# Maturing a computed minibinder against McrBC

The target is the McrBC 5-methylcytosine restriction system component.

Target sequence: MDFLDEQRMCRLYEKFILEYYKKEHPEIKAAASQIPWQLDDDFNEMLPIMQTDIMLSHAGKTLIIDAKYYKHSLQQQYDSYSVHSGNLYQIFTYVKNKEVELKNQEHESVSGMLLYAKTKETVYPDHEYKMSGNTIAVRTLDLDKDFTEIKKQLDGIAEKYLSNYK

Starting binder, 80 residues: MILDKIEELVKEISELEIDEEDPSYVLYFLTVEIIKFFANYKISLEELAELLIEKLSKHNEKNVKIALEFVREFLREAER

All structures here are computed, and so is every outcome: binding was judged by a model's own view of the interface, never measured.

## Helix 2 meets helix 3: positions 38 and 45

The first design combined F38->Y, in the binder's helix 2, with L45->I, in its helix 3. Applied to the starting binder, the pair yielded a predicted tighter binder of the target. Both residues kept their earlier contacts. Y38, like F38, packed on the target's D5, M9, Y69 and K71, with its backbone hydrogen-bonded to K71. I45 still lay against D5, R8 and M9. Tyrosine keeps the aromatic ring and adds a hydroxyl, which probably suits such a mixed polar and greasy patch, but the pair was not separated. Y38 and I45 entered the reference.

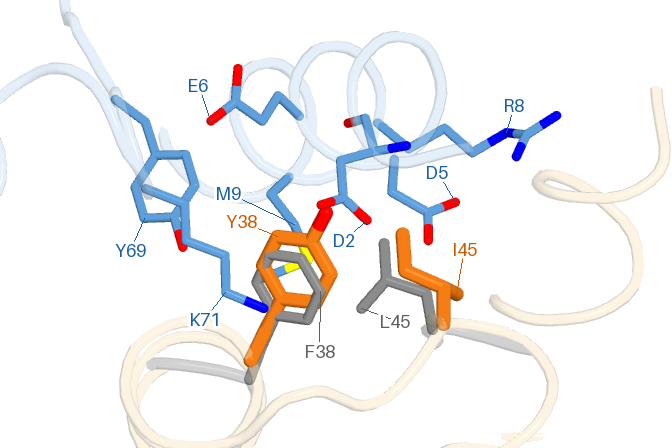
F38->Y and L45->I near the target's D5, M9, Y69 and K71, with the old side chains gray, the new ones orange and the target blue. Here and below, any dashes link polar atoms that lie close in one sampled model; some don't hold up in repeat predictions, and the text doesn't count them.

The second design paired T31->S, in helix 2, with I45->L, a return to the original leucine. With these replacements, the binder was predicted to rank alongside the reference, which therefore stayed as it was. S31 still touched the target's L12 and F16, and L45 kept the contacts of I45 with D5, R8 and M9. Leucine and isoleucine are similar in size and greasiness, so near equality at 45 is unsurprising.

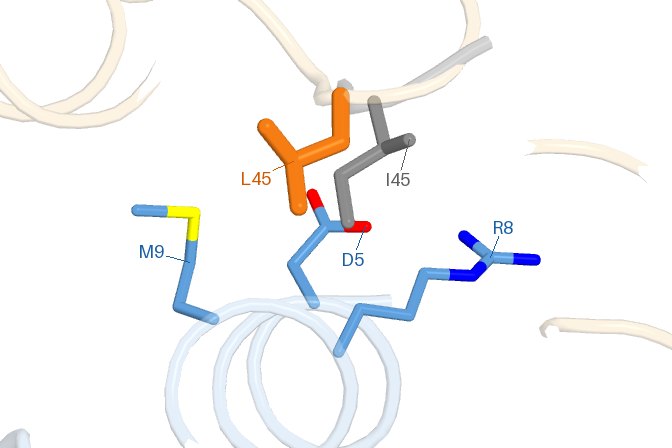
I45->L beside the target's D5, R8 and M9.

## The rim of the interface: positions 40, 74, 5 and 39

Next came N40->K, near the end of helix 2, and F74->L, in helix 4. Against the target, this variant was predicted to perform better than the reference. The contacts do not explain why: N40 had packed on the target's K120 and F74 on its L12, yet neither new side chain held a steady contact. K40 and L74 were nonetheless carried forward together.

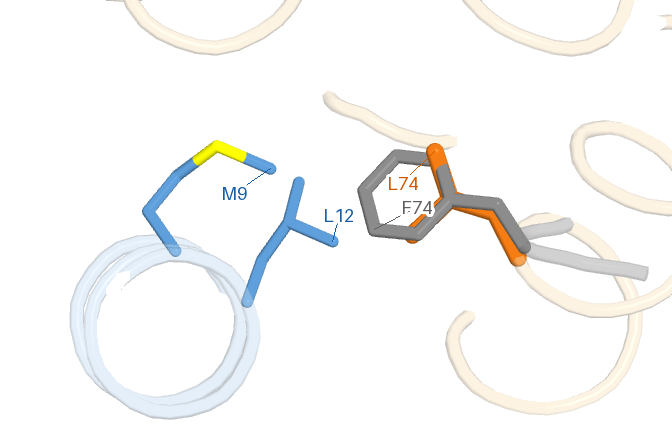
F74->L near the target's M9 and L12.

K5->F, in helix 1, was then tried with A39->G, in helix 2. Applied to the reference, the two yielded a looser binder by prediction. Position 5 had no steady contact with the target before or after. At 39, the alanine's packing on the target's T119 disappeared, while the glycine's backbone gained a hydrogen bond to Y69. K40 also formed a salt bridge with the target's D144. These gains do not account for the decline, and the pair leaves its source open. Neither replacement was kept.

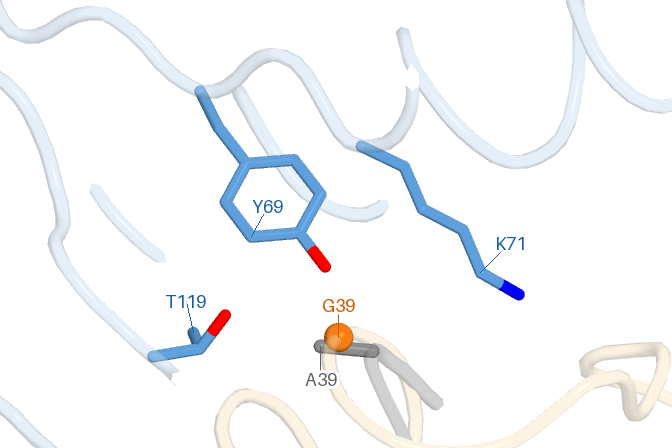
A39->G near the target's Y69, K71 and T119.

## The middle of helix 2: positions 28, 34, 38 and 35

The following design carried Y28->I, in helix 2, and R80->V, at the binder's very end. With them, the binder was predicted to rank below the reference. Y28 had packed on the target's F16, Y20, E24 and F147 and hydrogen-bonded to E24. I28 still packed on F16, Y20 and F147, but it has no polar group to replace that hydrogen bond, a plausible reason for the loss. R80 had only grazed the target's R8, and V80 made no steady contact. Y28 and R80 stayed.

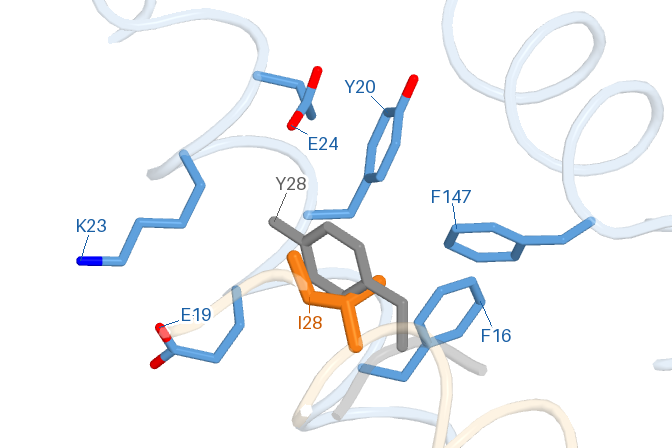
Y28->I among the target's F16, Y20, K23, E24 and F147.

I34->V and Y38->E, both in helix 2, came next. Against the target, this variant was predicted to perform far worse than the reference. E38 gained a salt bridge with the target's K71 and a hydrogen bond to Y69, but it lost the tyrosine's packing on D5, Y69 and K71 and put a negative charge close to the like-charged D5. That repulsion, with the missing ring, probably outweighed the new polar contacts. V34 moved from the target's M9 to its L12, and its share of the damage is unknown. The reference was unchanged.

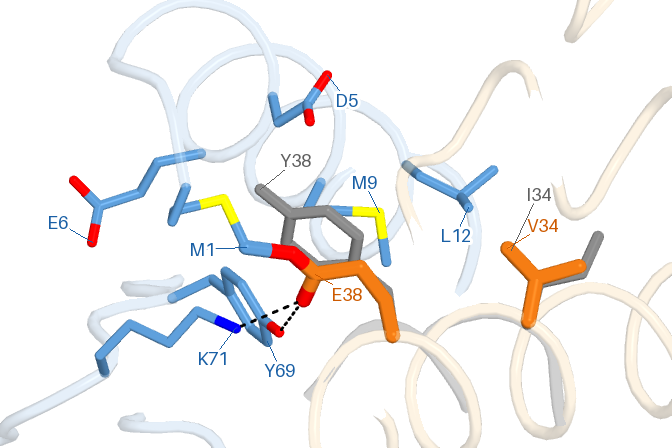
Y38->E and I34->V near the target's D5, M9, L12, Y69 and K71.

S24->W, at the start of helix 2, was joined with I35->L, in the middle of that helix. Applied to the reference, they yielded a binder predicted to be equivalent to it. W24 packed on the target's E19 and K23, where S24 had only brushed K23. L35 kept the isoleucine's contacts with L12, Y13 and Y69 and added M9 and L143. More contact brought no predicted gain, so the reference kept S24 and I35.

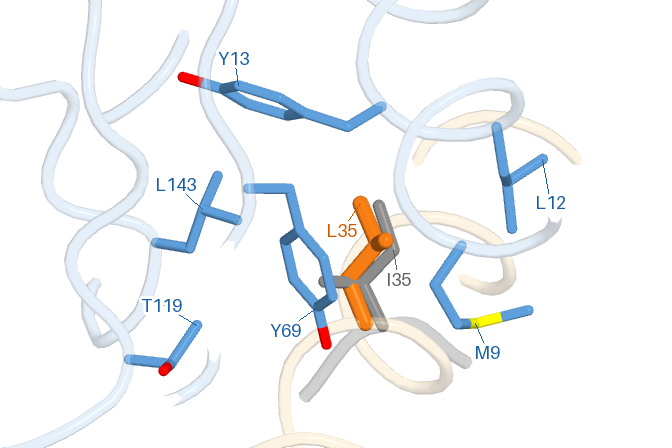
I35->L near the target's M9, L12, Y13, Y69 and L143.

## Where helix 2 turns into helix 3: positions 36, 39 and 45

A larger set followed: T31->F, K36->M and A39->E in helix 2, with I45->R in helix 3. With all four, the binder was predicted to rank far below the reference. F31 and M36 touched more of the target than before, and E39 hydrogen-bonded to Y69 in place of packing on T119. R45, however, lost the isoleucine's firm packing on D5, R8 and M9 and its backbone hydrogen bond to D5. A positive side chain beside the target's positive R8 is a likely liability, though four changes share the result. None was adopted.

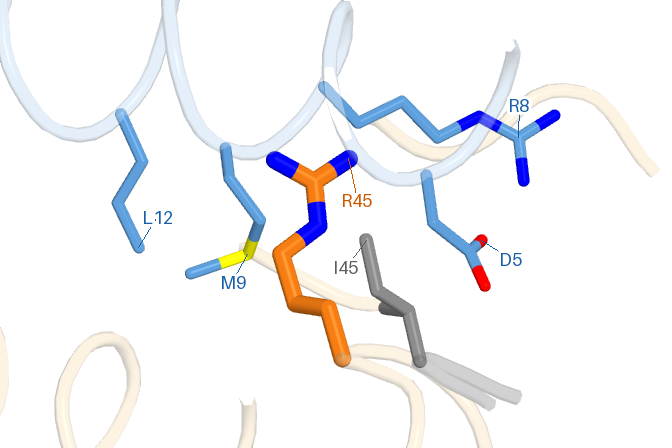
I45->R near the target's D5, R8, M9 and L12.

K36->A was then paired with I45->F. Against the target, this variant was predicted to perform worse than the reference. F45 kept the packing on D5, R8 and M9 and the backbone hydrogen bond to D5. A36 only grazed the target's T119 and L143, where the longer lysine had packed on L143. That smaller reach may have contributed, but the pair does not isolate it. K36 and I45 remained.

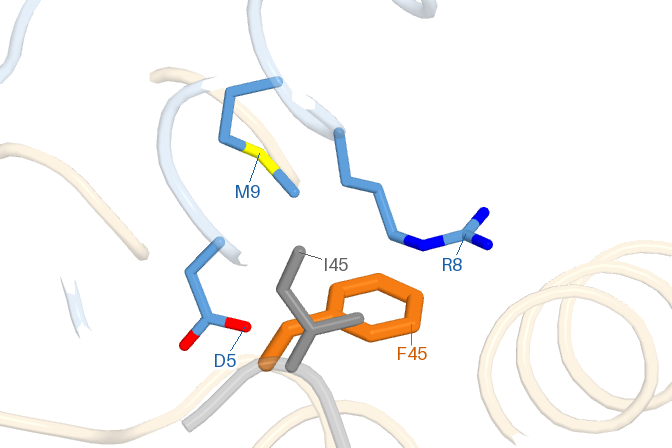
I45->F beside the target's D5, R8 and M9.

## Aromatic contacts and their neighbors: positions 28, 39 and 38

Y28->A, in helix 2, arrived with A78->V, in helix 4. Applied to the reference, the two yielded a looser binder by prediction. A28 reached only the target's F16, giving up Y20, E24 and F147 along with the hydrogen bond to E24. Alanine is simply too small to replace a tyrosine, which probably explains much of the loss. V78 packed on the target's R8, but the backbone hydrogen bond that A78 had made to R8 was gone. Neither change was kept.

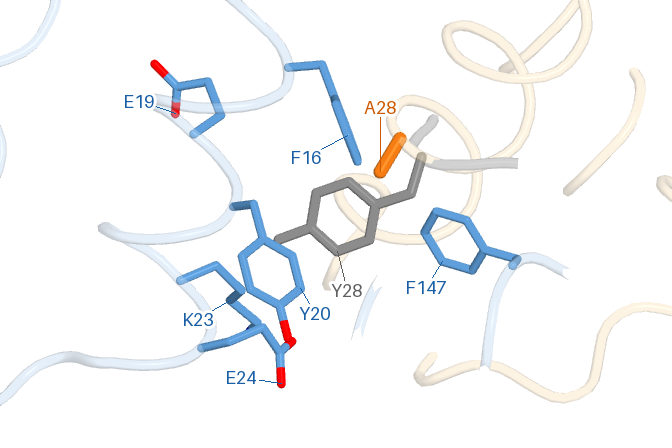
Y28->A among the target's F16, Y20, E24 and F147.

A39->Y, in helix 2, was combined with I43->Y, in the loop that follows it. With these, the binder was predicted to rank below the reference. Y39 packed widely, on the target's Y69, K71, T119 and K120, while Y43 lost the isoleucine's light touch on K71. Perhaps the bulk at 39 was poorly accommodated, but the contacts alone do not show a cause. A39 and I43 stayed.

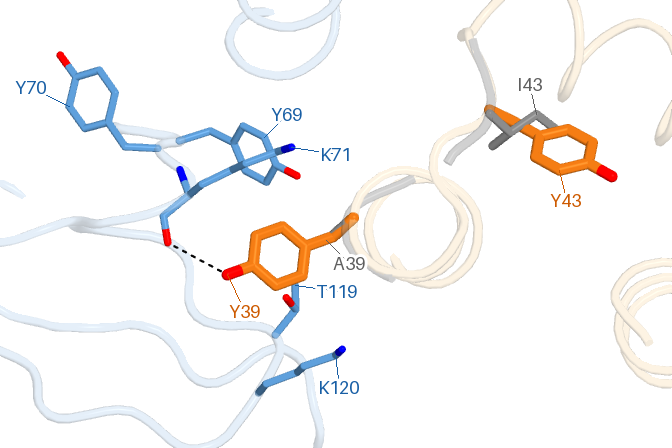
A39->Y and I43->Y near the target's Y69, K71, T119 and K120.

The next pair was Y38->L and I45->L. Against the target, this variant was predicted to perform far worse than the reference. L38 kept only M9, losing D5, Y69 and K71 and the backbone hydrogen bond to K71. L45 merely grazed D5 and R8, although leucine had packed well there beside Y38. The loss of the aromatic ring at 38 is therefore the likelier source. The reference kept Y38 and I45.

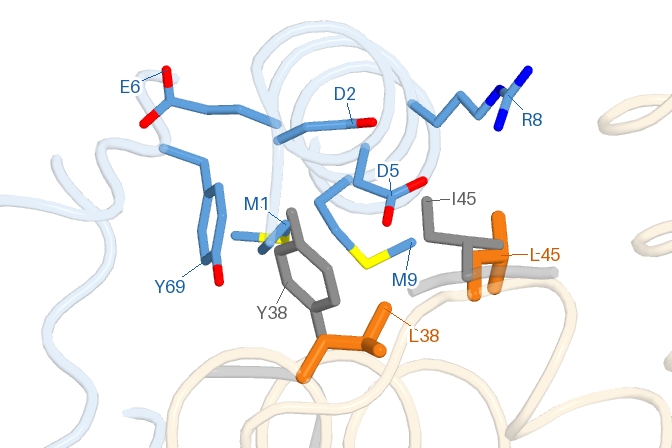
Y38->L and I45->L near the target's D5, R8, M9 and Y69.

K36->I and I45->Y were tried together next. Applied to the reference, they yielded a binder predicted to be equivalent to it. I36 packed on the target's T119, L143 and D144, and Y45 held D5, R8 and M9 and the backbone hydrogen bond to D5. Tyrosine's ring and hydroxyl seem tolerable in this mixed setting, at least beside I36. Neither replacement was carried forward.

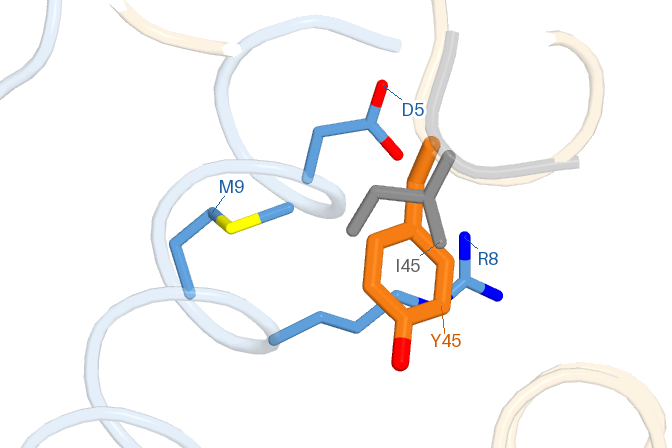
I45->Y beside the target's D5, R8 and M9.

Y28->K was then joined with K36->L. With both, the binder was predicted to rank far below the reference. The model could not place either new side chain reliably, so there are no contacts to compare. A charged, flexible lysine is a poor stand-in for an aromatic ring beside the target's F16, Y20 and F147, which may underlie the drop. Y28 and K36 stayed.

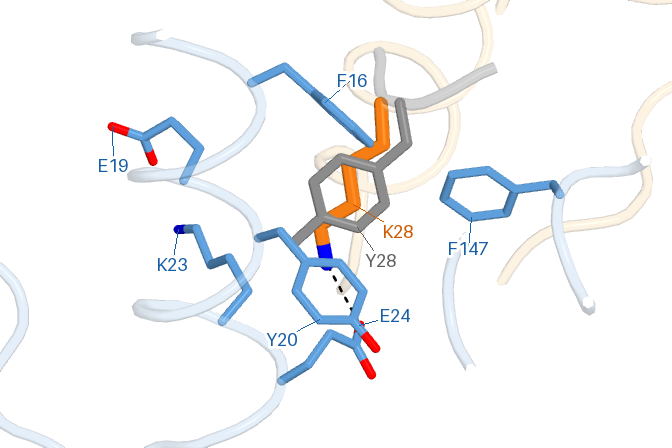
Y28->K near the target's F16, Y20, K23, E24 and F147.

## Along helix 2 and beyond: positions 31 to 39, 45 and 78

T31->S returned, now with E33->G, also in helix 2. Against the target, this variant was predicted to perform better than the reference. S31 held on to L12 and F16, and position 33 had no steady contact before or after. Elsewhere, the binder's F29 gained packing on the target's F147, and I34 on L12. Why these small replacements should bring that about is not clear from the contacts. S31 and G33 joined the reference.

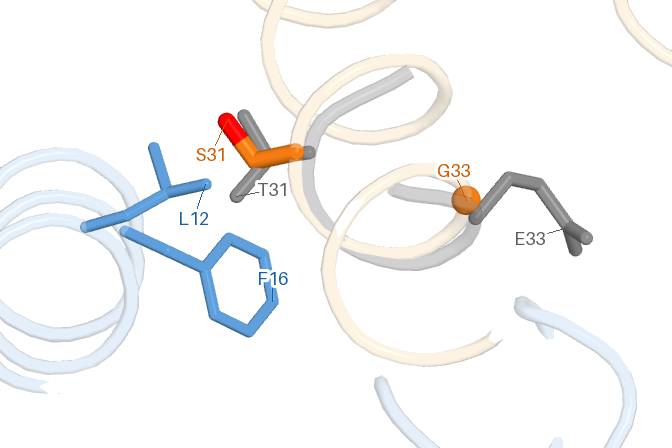
T31->S and E33->G near the target's L12 and F16.

Four replacements followed: A39->G in helix 2, I45->L and L52->I in helix 3, and A78->V in helix 4. Applied to the reference, they yielded a predicted tighter binder. G39 gave up T119 for a backbone hydrogen bond to Y69, L45 matched the contacts of I45, and V78 packed on R8 where A78 had only grazed it. Position 52 did not touch the target steadily. The backbones of I35 and I43 also gained hydrogen bonds, to Y69 and K71. Valine's larger greasy surface may have helped at 78, but no single change can be credited. All four became part of the reference.

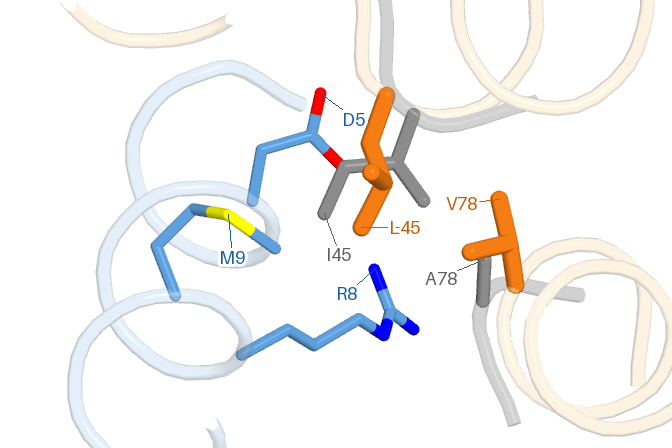
I45->L and A78->V near the target's D5, R8 and M9.

S24->D and I35->V, both in helix 2, were tried on this reference. With them, the binder was predicted to rank far below it. D24 sat close to the target's E19, also negative, and the binder's D22 lost its salt bridge with K23. V35 lost the isoleucine's packing on L143 and its backbone hydrogen bond to Y69. Repulsion between the two acids is a likely part of the cost. The reference was left alone.

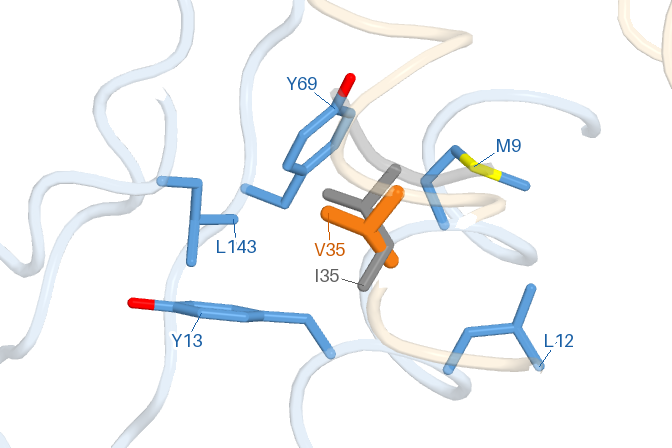
I35->V near the target's L12, Y13, Y69 and L143.

V32->G was combined with I35->V, again in helix 2. Against the target, this variant was predicted to perform worse than the reference. V32 had packed on the target's F16, F147 and I150, whereas G32 only grazed the first two. V35 kept its backbone hydrogen bond to Y69 this time, but lost packing on that residue. Glycine has no side chain to fill the greasy site at 32, a probable reason for the decline. Neither replacement was kept.

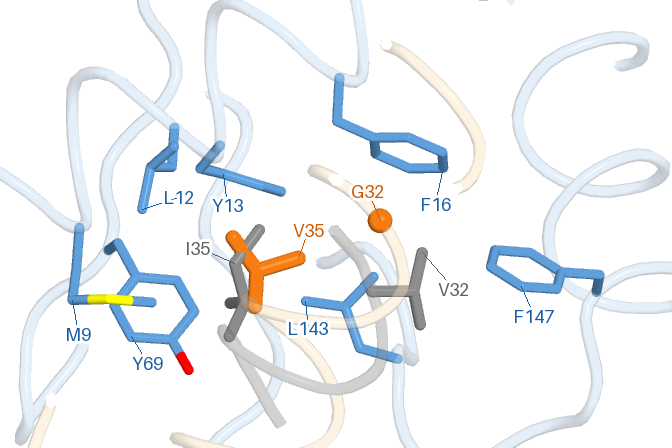
I35->V and V32->G near the target's F16, Y69, L143 and F147.

The overall best was thus the design that brought in G39, L45, I52 and V78, on top of S31, G33, Y38, K40 and L74. It was predicted to bind far better than the starting binder.

Final binder: MILDKIEELVKEISELEIDEEDPSYVLYFLSVGIIKFYGKYKISLEELAELIIEKLSKHNEKNVKIALEFVRELLREVER

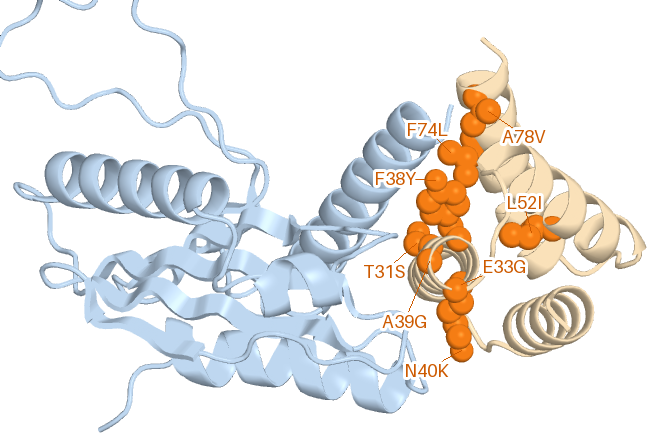
The whole final complex, with the target pale blue, the binder pale orange and the side chains that differ from the start as orange spheres.

## What this target wants from a binder

The predictions favor a helix 2 that presents aromatic and greasy side chains to the target. Position 28 is best served by tyrosine, which meets F16, Y20 and F147 and hydrogen-bonds to E24; isoleucine, alanine and lysine all came in designs predicted to be worse. Position 38 also favors tyrosine, over D5, M9, Y69 and K71, while glutamate and leucine accompanied large predicted losses.

Between them, V32 and I35 fill greasy ground. Glycine at 32 and valine at 35 are best avoided, though valine was never tested alone. Leucine at 35 looked acceptable. At 45, leucine and isoleucine both work, tyrosine was tolerated, and arginine is a risk.

Charge matters at the edges. D22 pairs with the target's K23 and K40 with its D144, but an acid at 24 or 38 falls close to the target's own acids. Positions 36 and 39 remain unsettled: their outcomes varied with the accompanying changes, and glycine at 39 appeared in both a weaker and a stronger predicted design. The broader lesson is that added contacts did not guarantee a better prediction, so keep the key side chains and test the rest singly.